# Antibody Fv variants against a Melainabacteria HPt domain protein

A lysine on a short loop between helices was the most distinctive residue of this site, reaching in among acidic side chains from both antibody chains. The target was an HPt domain-containing protein from Candidatus Melainabacteria bacterium, and the binder was an antibody Fv. Every structure and every effect on binding described here was computed by a predictive model, and none was measured.

Target sequence: MPMPDDDANNPEYDEALEEVLKTLRADYLNELPDRLAEMNGHVEKAMSNKENPVEWLKEAHTIAHRLAGTAGSYGFAGLSRAAAELDQYLKKLLKTDEDAGPVANRLNWQTLAELVEGMNKAVPSQQTEL

Starting design: VH: EVKLEESGGGLVQPGGSMKLSCAASGFFFSNPFMDWVRQSPEKGLEWVAEIIVKLSGIATNYAESVKGRFTISRDDSRSVVYLQMNNLKPEDTGIYYCTGNAFDYWGQGTTLTVSS VL: DIVLTQSPASLAVSLGQRATISCRASESLRERKTDALNWFQQKAGQPPKFLIYAASKLNSGVPARFSGSGSGTDFSLIIHPVEEDDTAVYFCQQVKKNPETFGGGTKLEIK

The two are predicted to dock like this:
């Protein structure tokens, strides 16, 4: 005698879960322009700051790090990979090194600009599916 | 190793024009900050102009005493920064230094003399 | 414009002793967690050499006998012990605002 478990495989439960996930993705996607604008703003401030760009780069790093860690869970694998590249570059750059001198001397600003552009280009369109 | 070398200084009459060049060698033109600083016995070290590469494009700023007369520009394909100086005055006389990476690197300077 | 006032204008120090050079800003150089003050050394016939950034951080290759202190509006460059090679003019510079102004300089001589 079979033991079906129709309630464990309830299509309405799976459909409701799918709708929650769609809503979470849409919310995440709607916030991305503001997060990227904030990150770009921190990078712009670092590029204009002759005293010490480190605090601005730390703030940009925080945003890149968070996107690298979260974007994949919402189905945005391309953004996650682009953010991870920027995250790793900034992490390596911002670690203290006794003989390295000021961060401005160790920084390749062209590389930074290219990594930021890579993140901006990795933003999925509104109707992107899994 | 980054090296900066200024050229184009000399003697010029008041009201004249001069164009200074700053040639950079080594890995440099990814650096966002290039500045001109001049030095005279009367005024000491005086910031003159900056050119900054930003995500939003290129920005320039000038000391009030040279605004409207001087123009800073860059040619990244040639690794050169320029300072075009018009309507020169005796008070513009001095040694002009090109400096990069937020005043970390300095050239040897080129002398401008504005005199009748 | 931010005015930087250096004192003294000239300083004579015995070999091995301590030299202290002051720089006072007409307004605070503090932004976030950083004081936007640089120190430079200029020997005769040479361009300025970058010594200290962010008020107290040594540039690469600068000997540990150089140090910077202070915050806000009052800053000091300290050289201890002073060596013969330290004969130069020393400048402070603020990089908080355009125009990035310089102090008038302090001439250090070994007596």
């Amino acid at each position: 005698m079979p033991m079906p478990d129709d309630d464990a495989n309830n299509p309405e439960y799976d459909e409701a879960l799918e709708e929650v996930l769609k809503t979470l993705r849409a919310d995440y996607l709607n916030e991305l322009p503001d997060r990227l604008a904030e990150m770009n703003g921190h990078v712009e401030k670092a590029m204009s700051n002759k005293e010490n760009p480190v605090e601005w780069l730390k703030e940009a790093h925080t945003i890149a790090h968070r996107l690298a860690g979260t974007a994949g869970s919402y189905g945005f694998a391309g953004l996650s990979r682009a953010a991870a590249e920027l995250d790793q570059y900034l992490k390596k750059l911002l670690k203290t090194d006794e003989d390295a001198g000021p961060v401005a001397n160790r920084l390749n600003w062209q590389t930074l600009a290219e990594l930021v552009e890579g993140m901006n280009k990795a933003v999925p369109s509104q109707q992107t599916e899994l | 190793e980054v090296k900066l070398e200024e050229s184009g200084g000399g003697l010029v009459q008041p009201g004249g024009s001069m164009k200074l060049s700053c040639a950079a060698s080594g890995f440099f033109f990814s650096n966002p900050f290039m500045d001109w600083v001049r030095q005279s016995p009367e005024k000491g070290l005086e910031w003159v102009a900056e050119i900054i590469v930003k995500l939003s494009g290129i920005a320039t700023n000038y000391a009030e005493s040279v605004k409207g007369r001087f123009t800073i520009s860059r040619d990244d394909s040639r690794s050169v920064v320029y300072l075009q100086m018009n309507n020169l005055k005796p008070e513009d006389t001095g040694i002009y230094y090109c400096t990069g990476n937020a005043f970390d690197y300095w050239g040897q300077g080129t002398t401008l003399t504005v005199s009748s | 414009d931010i005015v930087l006032t250096q004192s003294p204008a000239s300083l004579a120090v015995s070999l091995g002793q301590r030299a202290t050079i002051s720089c006072r800003a007409s307004e605070s150089l503090r932004e976030r967690k950083t004081d936007a003050l640089n120190w430079f050394q200029q020997k005769a016939g040479q361009p300025p050499k970058f010594l200290i950034y962010a008020a107290s951080k040594l540039n690469s290759g600068v000997p540990a006998r150089f140090s910077g202190s202070g915050s806000g509006t009052d800053f000091s460059l300290i050289i201890h012990p002073v060596e013969e090679d330290d004969t130069a003019v020393y400048f402070c510079q603020q990089v908080k605002k355009n125009p990035e102004t310089f102090g008038g300089g302090t001439k250090l001589e070994i007596k």

HC and LC mark the binder's heavy and light chains, each numbered sequentially rather than by an antibody scheme. Each variant was made from, and compared with, the best design up to that point, called the working design.

In the starting model the lysine, target K50, formed salt bridges with HC D35, HC E50 and LC E100, while HC F33, A102 and F103 lay against it. HC L55 sat on a mostly nonpolar helical patch, HC P32 rested on target W109, and CDR-H3 hydrogen-bonded to target N105.

## HC F33H / LC R32F

HC F33H/LC R32F was predicted to be harmless, with no clear gain. In CDR-H1, HC F33 had covered target M47, S48, N49 and K50. The smaller, more polar histidine stayed against K50 and hydrogen-bonded to the M47 backbone.

In CDR-L1, LC R32 had leaned on target W56 and paired with E59. Phenylalanine gave up the salt bridge but packed along target E55, W56 and E59, and LC K33 also reached E55. Each change may have traded one interaction for another of similar worth. Neither was kept.

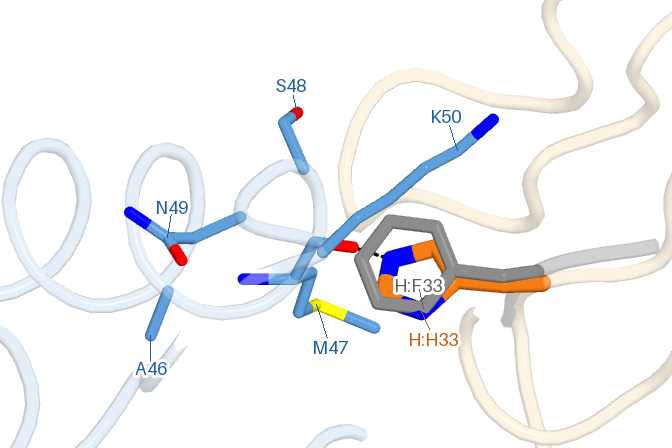
HC F33H beside target M47 to K50, with the old side chain in gray, the new one in orange and target residues in blue. These views use one predicted model apiece and draw its polar contacts as dashes; a bond that most other predictions lack is treated as absent in the text.

## HC A102S / LC Y53V

Computed binding went down with HC A102S/LC Y53V. At HC 102, in CDR-H3, serine preserved the alanine's contact with target K50 and added a hydrogen bond to its backbone. HC S30 also gained a backbone hydrogen bond with target W109.

The framework residue LC Y53 had rested on target P102, whereas the shorter valine only grazed E51. Aromatic rings pack well against proline, so losing that contact was a plausible cause, although the changes were not tested separately. The starting design stayed in place.

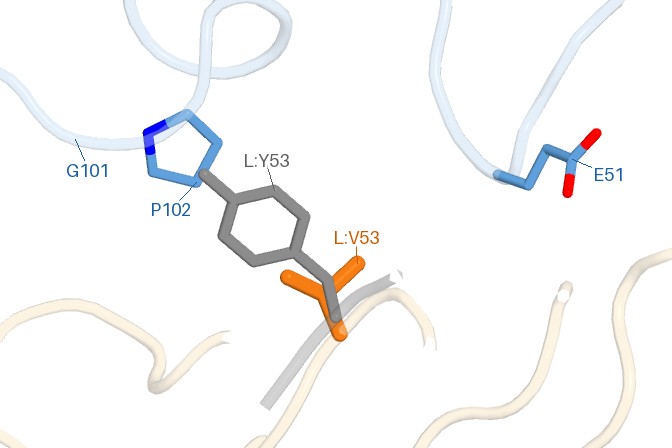
LC Y53V with target E51, G101 and P102.

## LC R32Y

LC R32Y left computed binding about where it was. Tyrosine packed against target E55 and W56 and replaced the arginine's salt bridge to E59 with a hydrogen bond. Next door, LC K33 gained a salt bridge to target E55.

Together with the earlier phenylalanine, this suggested that LC 32 did not need a positive charge, and that a large side chain lying against W56 could serve instead. The change was not carried forward.

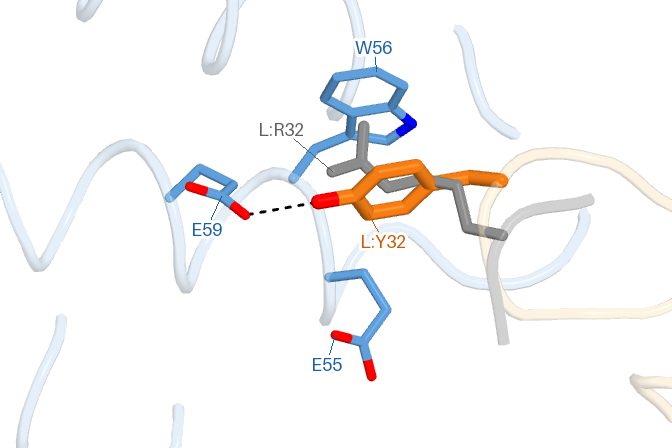
LC R32Y with target E55, W56 and E59.

## HC K54F / LC E31D

HC K54F/LC E31D was predicted to be very harmful. HC K54, in CDR-H2, had run along target E44 and hydrogen-bonded to S48, while LC E31, in CDR-L1, had only brushed W56. The variant could not be placed reliably on the target, so its contacts were unknown.

Phenylalanine has neither a charge to complement E44 nor a donor for S48, which made it a likelier culprit than the shortened LC acid. That remained an inference, and both changes were dropped.

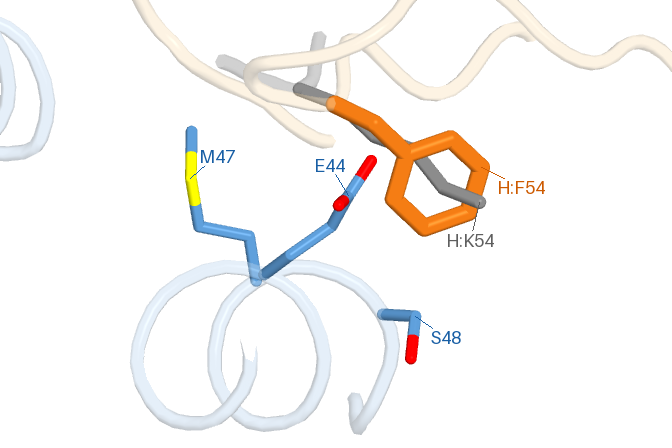
HC K54F with target E44, M47 and S48.

## LC S60E

The single change LC S60E was predicted to be harmless. Neither serine nor glutamate at this CDR-L2 position held a lasting contact with the target, so the added charge apparently had little to act on. HC V53 picked up a contact with target W109 elsewhere, without a clear benefit, and the working design kept its serine.

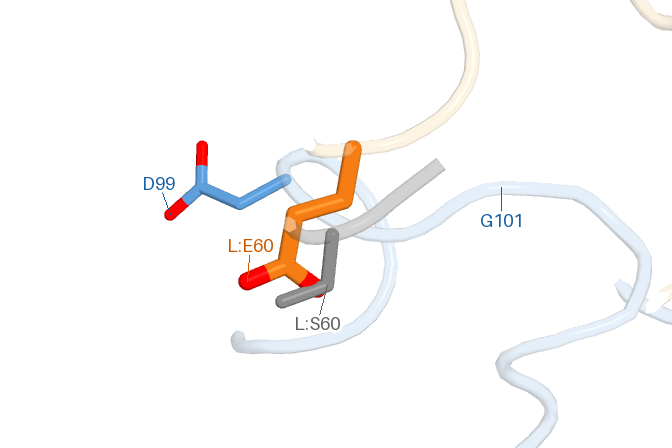
LC S60E with target D99 and G101.

## HC P32N / HC I52F

With HC P32N/I52F, computed binding fell sharply. HC P32 had packed on target W109, and HC I52, in CDR-H2, had sat just within reach of M47. No dependable model of the new complex emerged.

Asparagine removed a nonpolar ring that suited the tryptophan and restrained CDR-H1, while phenylalanine added bulk that may not have fitted. Either could have been responsible, and neither was retained.

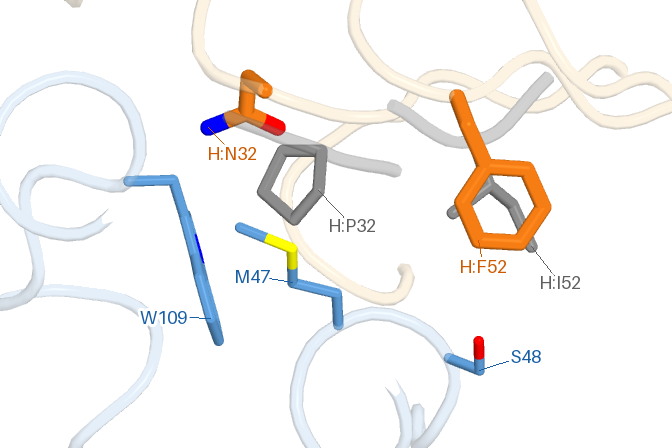
HC I52F and HC P32N, laid onto the earlier design's pose, with target M47, S48 and W109.

## HC L55H

HC L55H was predicted to be strongly harmful. This CDR-H2 leucine had nestled among target N40, V43, E44, M47, A113 and V116, with its backbone hydrogen-bonded to E44. With histidine, the binding arrangement became too uncertain to interpret.

A flat, polar ring was probably a poor match for a surface lined by valine, methionine and alanine. Leucine stayed.

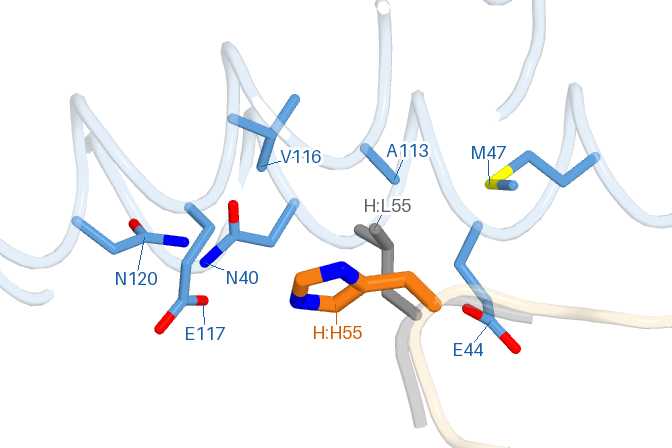
HC L55H with target N40, E44, M47, A113, V116, E117 and N120.

## HC L55G

Computed binding dropped steeply for HC L55G, which was also set aside. Glycine removed the side chain that had filled the patch around target V43, M47, A113 and V116, and again no trustworthy placement was found.

Glycine could in principle still have made the backbone hydrogen bond to target E44. The two substitutions at HC 55 therefore pointed to the leucine's nonpolar packing as an anchor of the modelled interface.

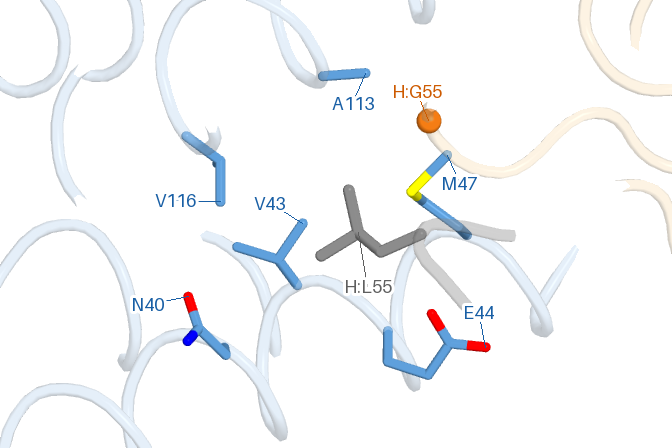
HC L55G with target N40, V43, E44, M47, A113 and V116.

## HC N101G

HC N101G was predicted to be helpful. The CDR-H3 asparagine had hydrogen-bonded to target N105, which glycine hardly reached. New contacts appeared in the neighboring loops: HC S30 bonded backbone to backbone with target W109, HC N31 hydrogen-bonded to the backbone of target A104, and HC V53 packed on W109.

Removing the side chain may have let the heavy chain settle closer to this stretch of the target. The S30 and V53 contacts had each appeared before without a gain, so neither explained the result alone. This variant became the working design.

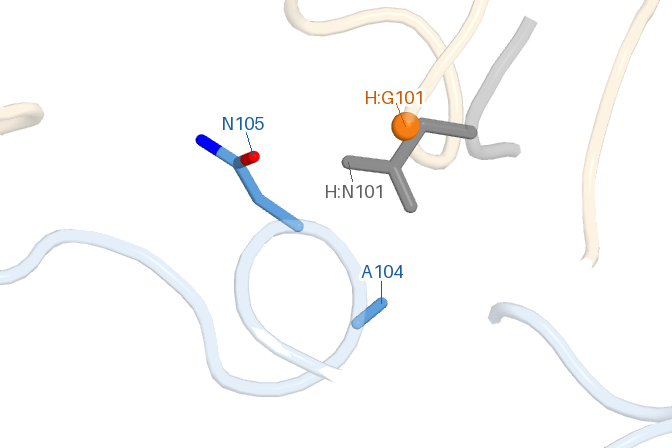
HC N101G with target A104 and N105.

## HC G101R / LC N59T

Computed binding went down when HC G101R/LC N59T was introduced. Arginine packed on target N105 and hydrogen-bonded to its backbone, where glycine had made little contact. In CDR-L2, LC N59 had lightly touched target G101 and P102, and threonine lost that touch.

The loss despite closer contact with N105 fitted the idea that HC 101 was best left small, though the LC change could have contributed. The working design kept HC G101 and LC N59.

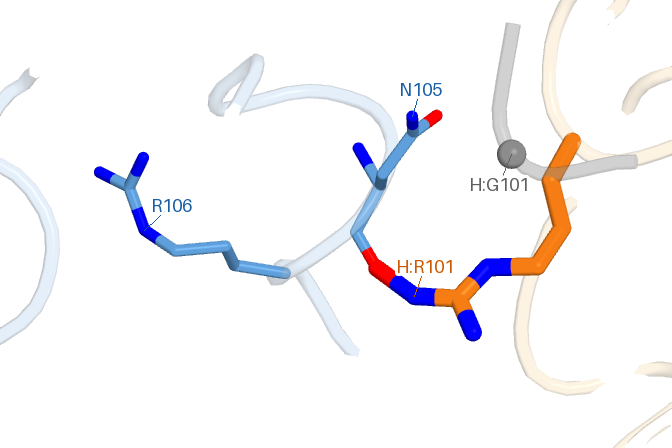
HC G101R with target N105 and R106.

## HC F103R

HC F103R was predicted to be harmful. The CDR-H3 phenylalanine had packed against target K50, whereas arginine put a positive charge close to that lysine. HC A102 lost its own contact with K50, and a new hydrogen bond from the HC G101 backbone to target N105 did not compensate.

Charge repulsion and lost packing were the likely causes, since an aromatic face suits both a lysine's aliphatic stem and its charged tip. The change was discarded.

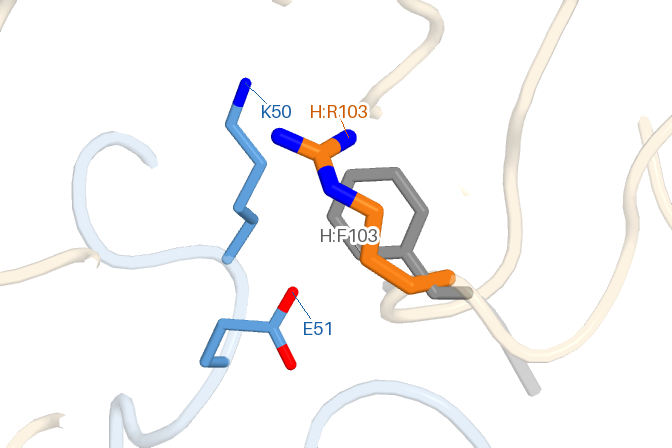
HC F103R with target K50 and E51.

## HC Y105Q / LC D35N

Computed binding went up with HC Y105Q/LC D35N. In the working design, HC Y105 at the end of CDR-H3 had packed on and hydrogen-bonded to target N105. Glutamine made no lasting target contact, and neither did aspartate or asparagine at LC 35 in CDR-L1. Elsewhere, HC N31 came to pack on target N105 and framework HC D76 on W109.

Removing the tyrosine may have made room for CDR-H1, and neutralizing LC D35 may have eased longer-range repulsion from an acidic target. The direct contacts did not settle which mattered. Both changes entered the working design.

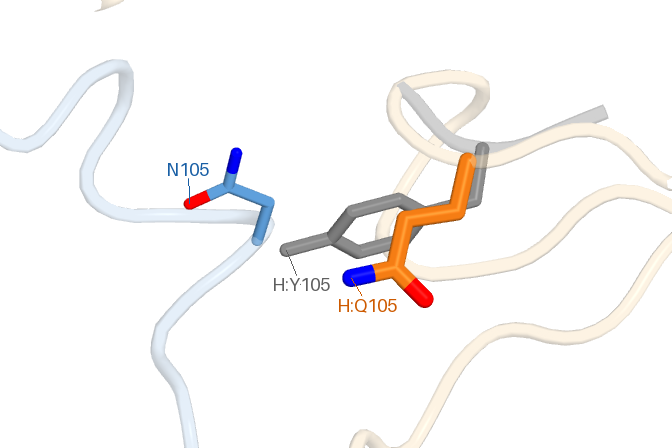
HC Y105Q with target N105.

## HC K54R / LC K96H

HC K54R/LC K96H made no clear difference to computed binding. Arginine retained the lysine's packing on target E44 and added a salt bridge to it. LC 96, in CDR-L3, stayed clear of the target as either residue.

Set against the phenylalanine variant, this was consistent with HC 54 suiting a long, positive side chain, although both comparisons included a second change. The working design was unchanged.

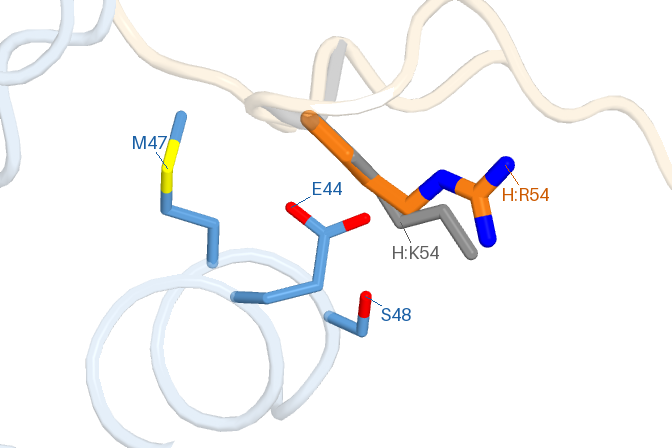
HC K54R with target E44, M47 and S48.

## HC N31W / LC S60K

HC N31W/LC S60K was predicted to be harmful and was not kept. By this stage HC N31 was hydrogen-bonded to the backbone of target A104, N105 and L107. Tryptophan still packed on and bonded to N105 but lost the links to A104 and L107. HC F33 also came off target L107, and HC D76 off W109.

LC S60 had by now acquired a hydrogen bond to the backbone of target D99, which lysine only skimmed. The bulky tryptophan may have pushed CDR-H1 away, but both changes removed polar contacts, so the blame could not be assigned.

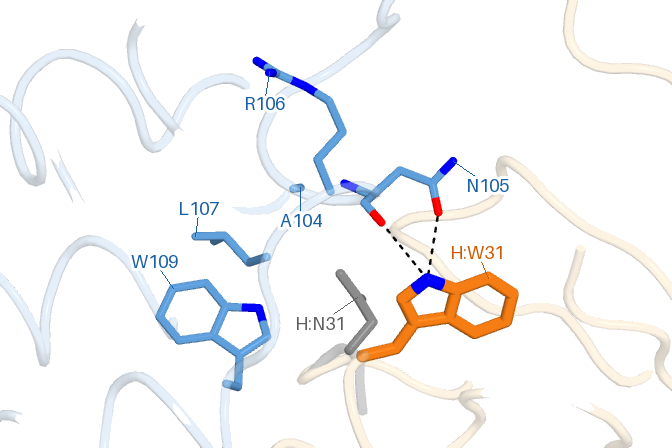
HC N31W with target A104, N105, R106, L107 and W109.

## The final design

The best design overall carried HC N101G, HC Y105Q and LC D35N. Its computed binding was far above that of the starting design, and its interface was predicted with moderate confidence.

Final design: VH: EVKLEESGGGLVQPGGSMKLSCAASGFFFSNPFMDWVRQSPEKGLEWVAEIIVKLSGIATNYAESVKGRFTISRDDSRSVVYLQMNNLKPEDTGIYYCTGGAFDQWGQGTTLTVSS VL: DIVLTQSPASLAVSLGQRATISCRASESLRERKTNALNWFQQKAGQPPKFLIYAASKLNSGVPARFSGSGSGTDFSLIIHPVEEDDTAVYFCQQVKKNPETFGGGTKLEIK

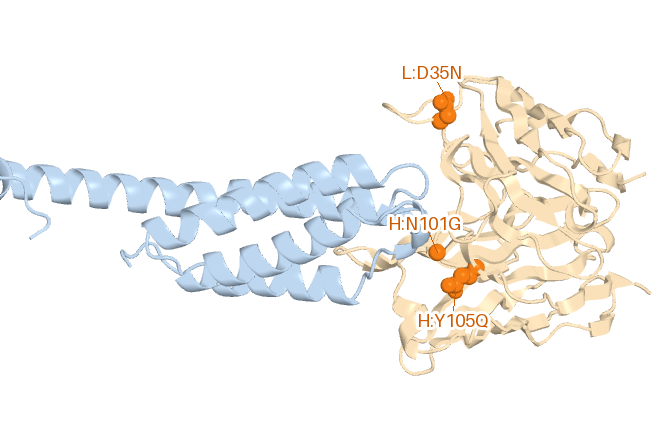
The whole final complex, with the target in pale blue, the binder in pale orange and the side chains that differ from the start as orange spheres.

## What this target wants from a binder

The predictions favored leucine at HC 55, filling the patch around target V43, M47, A113 and V116, over either histidine or glycine. Around target K50 they favored an aromatic residue at HC 103 over a positive one. The acids HC D35, HC E50 and LC E100 paired with K50 in both the starting and final models, but were never varied.

Near target N105 and W109, the predictions favored less bulk in CDR-H3: glycine at HC 101 and, jointly with LC D35N, glutamine at HC 105. This went with closer contact from CDR-H1, where HC N31 bonded to the target backbone and HC P32 lay on W109.

Evidence from paired changes also supported lysine or arginine at HC 54 beside target E44, and tyrosine at LC 53 over P102. LC 32 accepted arginine or an aromatic ring against target W56. The predictions argued against disturbing the HC 55 leucine, placing positive charge beside K50, or adding bulk near N105 for the sake of a local hydrogen bond.